Engineer: The target is tRNA nucleotidyltransferase: MELKTTIEAKDIIDIIGLLEAEDIDIWLDGGWGVDALLEEQTRLHKDVDVIVHIDNVQKMQCVLERQGFRLASGGAPTNFVLRDEKGREVNVHPVRFDEKGNGIYRMENGEDWVYPREGFTGKGKVDNRRVHCLTAKTQMLCHTGYEPSEKDFNEMKALHQRFGVEYPEQYKNKF

The starting design is a 72-residue minibinder: MTPEEQRELTARVERAYRRLARRFGLDEAAIAELTASVAGSIIENPGPDGDDSRDKRGGFLLYLRARKRLAQ

Predicted starting complex, target first:
Amino acid sequence: MELKTTIEAKDIIDIIGLLEAEDIDIWLDGGWGVDALLEEQTRLHKDVDVIVHIDNVQKMQCVLERQGFRLASGGAPTNFVLRDEKGREVNVHPVRFDEKGNGIYRMENGEDWVYPREGFTGKGKVDNRRVHCLTAKTQMLCHTGYEPSEKDFNEMKALHQRFGVEYPEQYKNKF
Amino acid sequence: MTPEEQRELTARVERAYRRLARRFGLDEAAIAELTASVAGSIIENPGPDGDDSRDKRGGFLLYLRARKRLAQ
């Protein structure tokens, strides 16, 4: 029987707590980033997406490896996945902050996605812990998938309804 | 990636560009060029395994290349 696992709120709290105790700032992205902004869990999540400064990647990796995570795929300066024996996944998106505070995410083909600096001011909550996450506007901008699933549409709808951010133009007629 | 998977990826990218065509002023030739460009990039560098990682990067590439064309 193949084991299936999720990243639960307690995992988020444990991971964030370990990293912040080592002075490693992270920002929740993806599905947990949306749920953190909403301050409620809206679905099961298979992984957690985190943004981290590229200079902290090595230290972050050491901290999480002590907890049983191992590199599963990819590698800095692009995104990579750490996975533990239970199959819990941390998807890491390293960024380099420019002098204006924008986050520069280098993709595997050498092109850069730019997170605007104001996107890193998001604050959310997971259970009783305040966490850093991307803002609602920036999370909506990152919904660029070319064939969104039901979960992606639900996330966009929740962000729009709760925070008033505009839908991406390519999906406007779907709402 | 198998030839069938490559064809399905290419079709998905093309459908996405058709949704963006009015915003970015894409005619049929532009859609074909951009589709081949983005699908080719994903095929050459599929990225790490993960449920949304490949689609997320594909979406970023698709959007960035349309924006670059509009800026010209």

How does it sit?

Analyst: These structures and outcomes are computed, not measured, so real binding may differ. The binder's first helix lies along target Tyr146 and Glu147. Its third helix sets Phe60 against target Tyr105, Met107, Trp113, Cys142 and Thr144, with salt bridges nearby.

Engineer: The first trial changes the binder with Ala16→Gly, Arg19→Lys, Arg23→Met and Asp51→Glu. Ala16 and Arg19 contact target Tyr146, Arg23 touches target Glu169, and Asp51 lies near target Asp47. Does this variant hold on more tightly?

Analyst: Seemingly not; its predicted grip loosens, and no reliable pose emerges. Glycine may destabilize the helix, but no single substitution can be blamed.

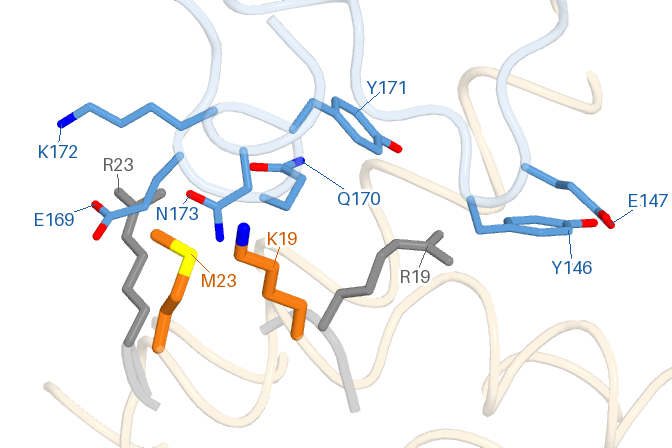
Arg19→Lys and Arg23→Met overlaid on the earlier pose, with old side chains gray, new ones orange, and target residues, including Tyr146 and Glu169, blue. Each close-up shows one of several predicted models, with close polar atoms joined by dashes; only those that persist from model to model count as bonds in the text.

Engineer: Phe60 occupies that largely hydrophobic patch, while binder Lys68 has no steady partner. Do Phe60→Trp and Lys68→Arg reduce binding?

Analyst: No, predicted binding increases, and this becomes the parent sequence, the base for further substitutions. Trp60 hydrogen-bonds to the backbone of target Cys142, and Arg68 forms a salt bridge with target Glu111. Either could explain the gain.

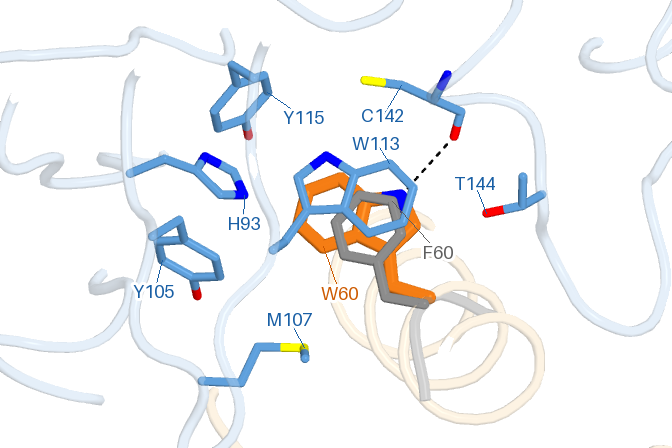
Phe60→Trp among target Tyr105, Met107, Trp113 and Cys142.

Engineer: Binder Arg57 touches target Asn79 and Tyr105 and pairs with target Glu108. Which direction does binding move with Arg57→Gln?

Analyst: Nowhere much; the prediction stays about flat, so the parent sequence stands. Gln57 hydrogen-bonds to target Asn79, Tyr105 and the Glu108 backbone, plausibly offsetting the lost salt bridge.

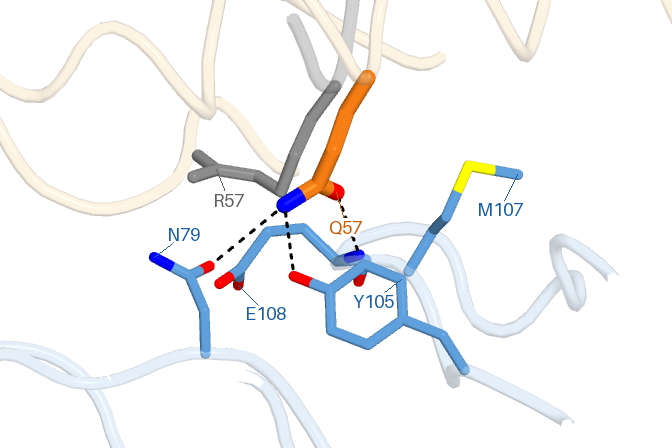
Arg57→Gln with target Asn79, Tyr105 and Glu108.

Engineer: Now Arg57→Gln comes with Arg19→Leu, Trp60→Phe and Tyr63→Gln. Arg19 and Trp60 bond to the target backbone at Tyr146 and Cys142 respectively, and Tyr63 rests on target Trp113. Does this set strengthen binding?

Analyst: Yes, predicted binding strengthens greatly, and all four enter the parent sequence. Gln63 keeps the Trp113 contact and hydrogen-bonds to target Thr144, Phe60 reaches target Tyr115, and Leu19 grazes target Gln170 and Tyr171. Gln57 again bonds to target Tyr105 and Glu108. It was neutral alone, so the gain probably needs some of the others.

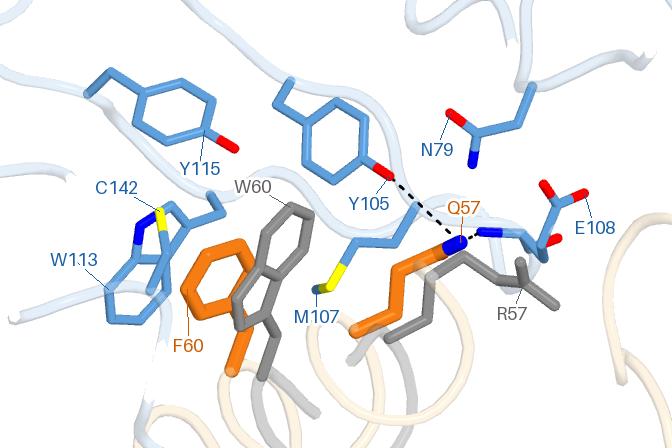
Trp60→Phe and Arg57→Gln with target Tyr105, Glu108, Trp113 and Tyr115.

Engineer: Besides those hydrogen bonds, Gln57 lies against target Met107. Does the Gln57→Leu variant hold on more tightly?

Analyst: Seemingly not; its modelled grip loosens sharply. Leucine touches target Met107 and Glu108, but its side chain cannot hydrogen-bond. Arginine and glutamine both make polar contacts here, which the site appears to need.

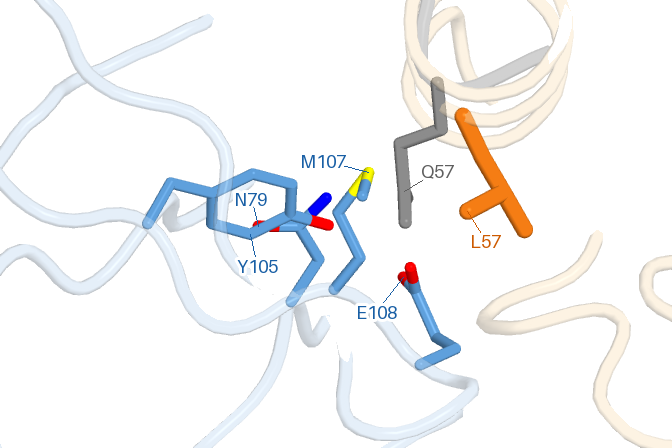
Gln57→Leu beside target Tyr105, Met107 and Glu108.

Engineer: Next are Ala16→Leu, Asp51→Glu, Gln57→Glu and Arg67→Leu. In that order, the old residues' contacts include target Tyr146, His93, Tyr105 and Trp113. Does the combination reduce binding?

Analyst: Yes, predicted binding falls steeply, leaving no trustworthy pose. Glu57 might be repelled by target Glu108, or Leu16 might crowd the interface, but their effects cannot be separated.

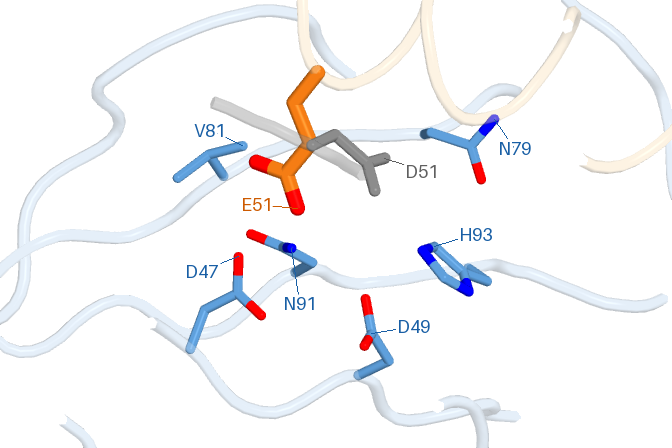
Asp51→Glu overlaid on the earlier pose, near target Asp49, Asn91 and His93.

Engineer: Binder Asp55 hydrogen-bonds to target Tyr146. Which way does binding move with Asp55→Met?

Analyst: Downward, in the prediction. Methionine only brushes Tyr146, and the pose shifts: binder Arg12 and Ala16 leave that ring while binder Tyr17 moves onto it. A short polar side chain at 55 may help keep the binder in register.

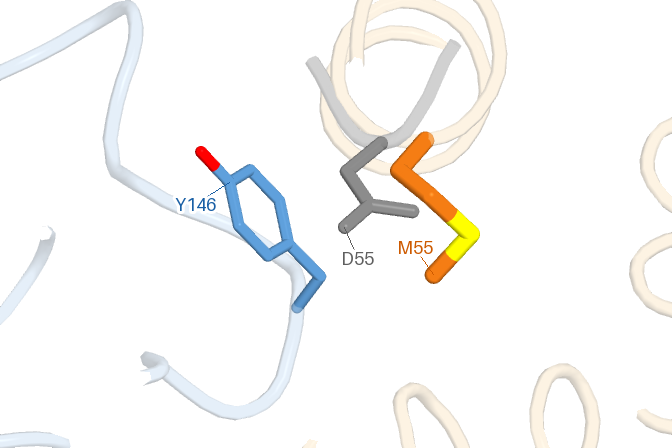
Asp55→Met beside target Tyr146.

Engineer: Binder Leu19 only skims target Gln170 and Tyr171. Does Leu19→Tyr strengthen binding?

Analyst: No, computed binding gets much weaker. Tyrosine does settle against both, but binder Gln57 loses target Tyr105 and binder Leu62 loses target Tyr146. Accommodating the ring seems to cost more valuable contacts elsewhere.

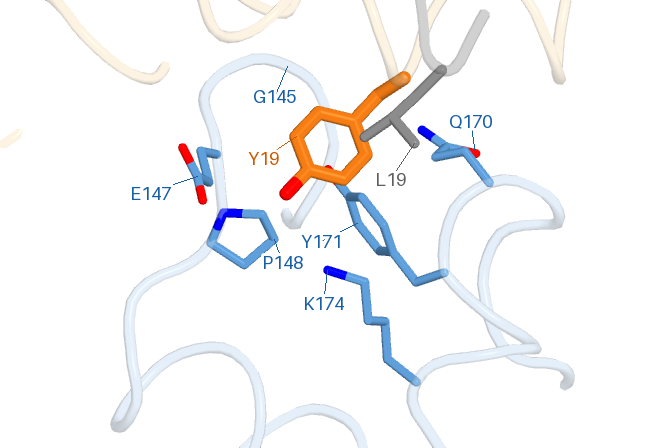
Leu19→Tyr with target Gln170 and Tyr171.

Engineer: Consider Arg12→Lys, Asp55→Ile, Lys56→Gln and Phe60→Leu. Arg12 and Lys56 form salt bridges with target Glu147 and Asp29 respectively, Asp55 bonds to target Tyr146, and Phe60 fills the hydrophobic patch. Does this variant hold tighter?

Analyst: Seemingly not; its predicted grip is far looser, and its placement is uncertain. Disturbing polar anchors and aromatic packing together may be too much, though the share of each is unknown.

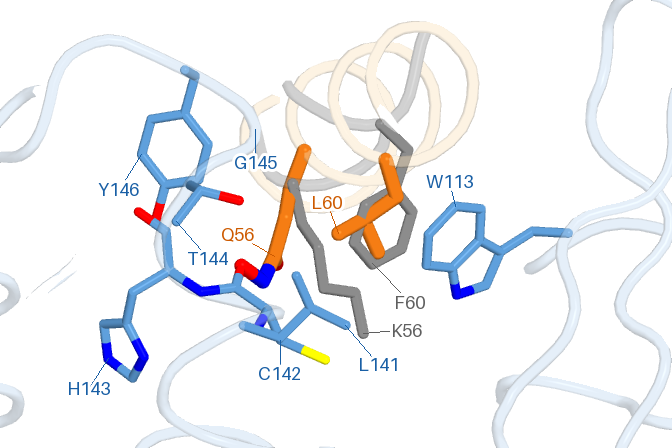
Phe60→Leu and Lys56→Gln with target Trp113, Cys142 and Thr144.

Engineer: Binder Asp51 touches target Asn91 and hydrogen-bonds to target His93, but sits near the like charge of target Asp49. Does Asp51→Tyr reduce binding?

Analyst: Yes, it is expected to. Tyrosine finds no lasting contact, so losing aspartate's interactions apparently outweighs any relief from repulsion.

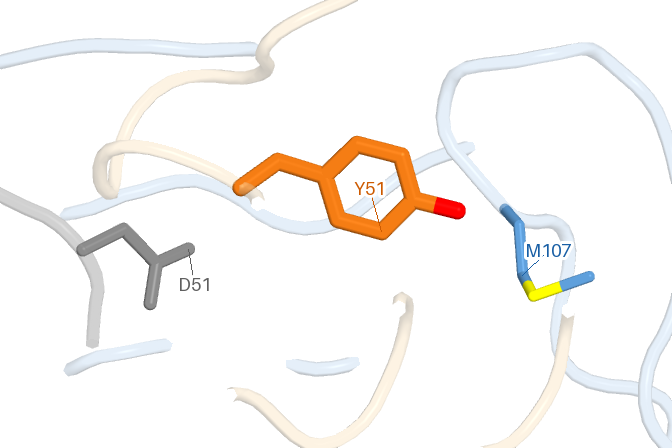
Asp51→Tyr with target Met107, the old binder overlaid on the new pose.

Engineer: Back to Leu19 and its light contact with target Gln170 and Tyr171. Which direction does binding move with Leu19→Phe?

Analyst: Sharply downward in the model, with no dependable pose to inspect. Since tyrosine also fares badly, the likely trouble is the bulky, rigid ring they share.

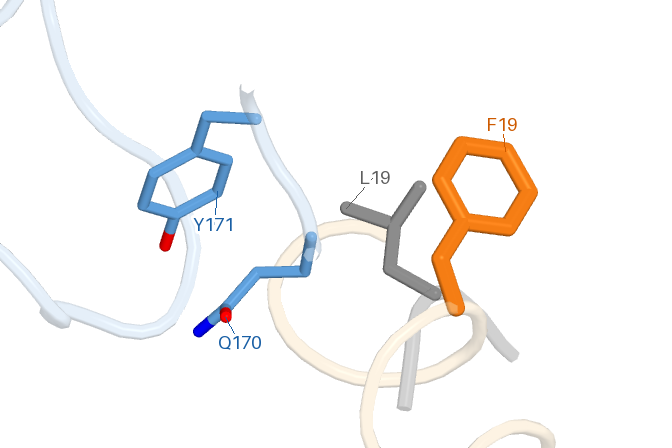
Leu19→Phe overlaid on the earlier pose, beside target Gln170 and Tyr171.

Engineer: The parent sequence still has Asp55 bonding to target Tyr146. Does Asp55→Asn strengthen binding?

Analyst: Yes, predicted binding strengthens, and Asn55 is carried forward. It lies against target Gly145 and Glu147 and hydrogen-bonds to the target backbone at Tyr146 and Glu147. Unlike aspartate or methionine, its side chain can donate hydrogen bonds, and shedding a negative charge near Glu147 probably helps too.

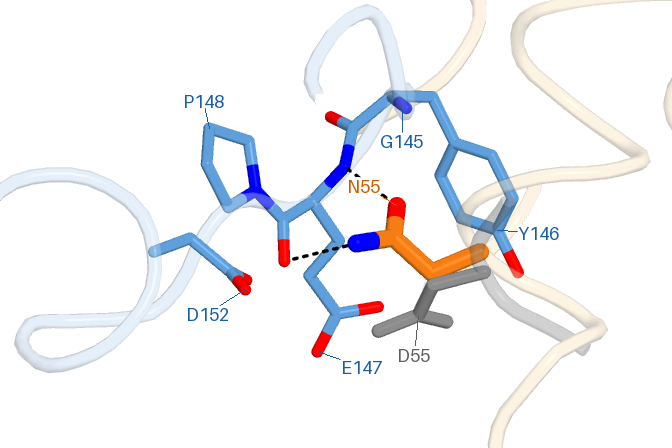
Asp55→Asn with target Gly145, Tyr146 and Glu147.

Engineer: Binder Gly58 scarcely reaches target Tyr146. Does the Gly58→Ile variant hold on more tightly?

Analyst: Seemingly yes, by the prediction, and Ile58 joins the parent sequence. It presses against Tyr146, while binder Leu9 and Arg12 give up their packing on that ring and binder Leu20 gains target Gly145. Isoleucine plausibly fills a gap and steadies the helix better than glycine.

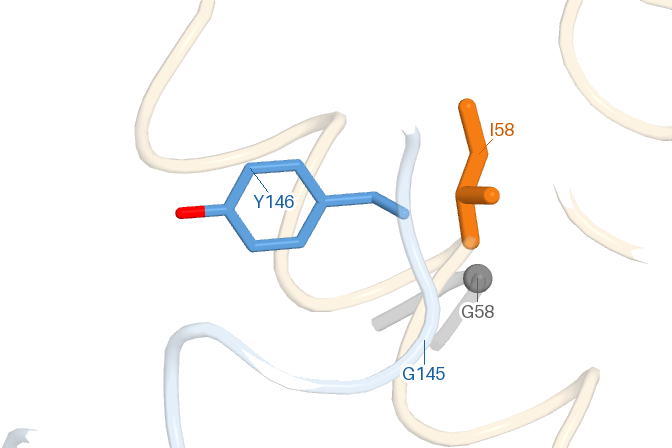
Gly58→Ile beside target Gly145 and Tyr146.

Engineer: Binder Leu19 now rests on target Glu147. Does Leu19→Val reduce binding?

Analyst: No, predicted binding holds about level, and the parent sequence keeps leucine. Valine contacts target Gln170 and Tyr171, while binder Ala16 loses target Tyr146, apparently an even trade.

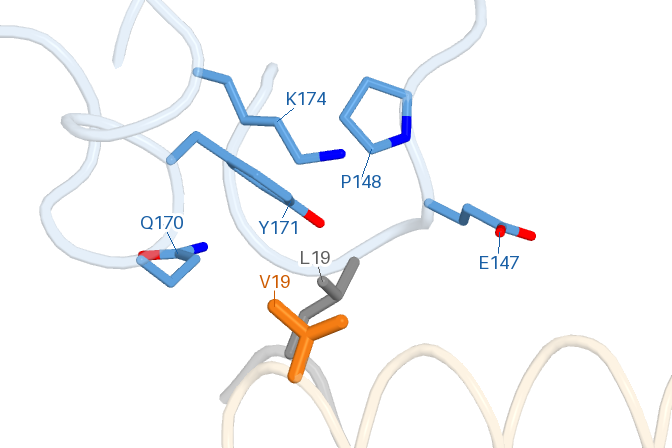
Leu19→Val with target Glu147, Gln170 and Tyr171.

Engineer: Now Leu19→Val comes with Leu20→Asn, Gly25→Glu and Arg65→Leu. Leu20 touches target Gly145 and Gln170, Gly25 sits in a loop without a steady partner, and Arg65 pairs with target Glu111. Which way does binding move?

Analyst: Nowhere; the prediction is roughly flat, so none is kept. Val19 sits as before, Asn20 hydrogen-bonds to target Gln170, Glu25 stays free, and Leu65 only grazes target Glu111. New contacts elsewhere, including binder Leu61 on target Asn109, may offset the lost salt bridge.

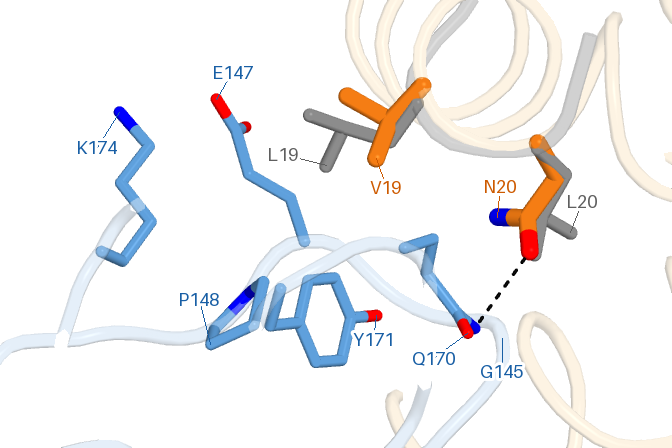
Leu19→Val and Leu20→Asn with target Gly145, Gln170 and Tyr171.

Engineer: Which design ranks best overall?

Analyst: The one carrying Arg19→Leu, Asp55→Asn, Arg57→Gln, Gly58→Ile, Tyr63→Gln and Lys68→Arg. It is predicted to bind far better than the start, with a confidently modelled interface: MTPEEQRELTARVERAYRLLARRFGLDEAAIAELTASVAGSIIENPGPDGDDSRNKQIGFLLQLRARRRLAQ

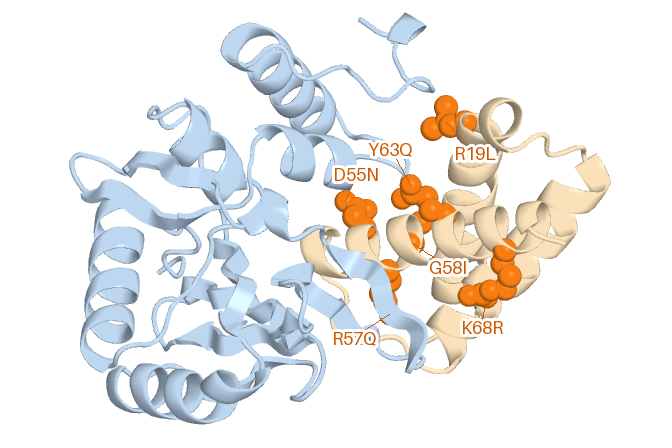
The final complex, with the target pale blue, the binder pale orange, and side chains that differ from the start as orange spheres.

Engineer: What does this target want from a binder?

Analyst: The predictions favor an interface carried mainly by the third helix, with aromatic Phe60 against target Tyr105, Met107, Trp113 and Tyr115. Single substitutions support a hydrophobic side chain at binder position 58 for target Tyr146, a small neutral amide at 55 beside the same loop, and a hydrogen-bond donor at 57 near target Glu108. Binder Gln63 bonding to target Thr144, and salt bridges from binder Lys56 and Arg68 to target Asp29 and Glu111, complete the surface, though none is varied alone.

On the first helix, the predictions favor leucine or valine at 19. They argue against aromatic rings there, and against trading the polar residues at 51, 55 and 57 for bulky or greasy ones.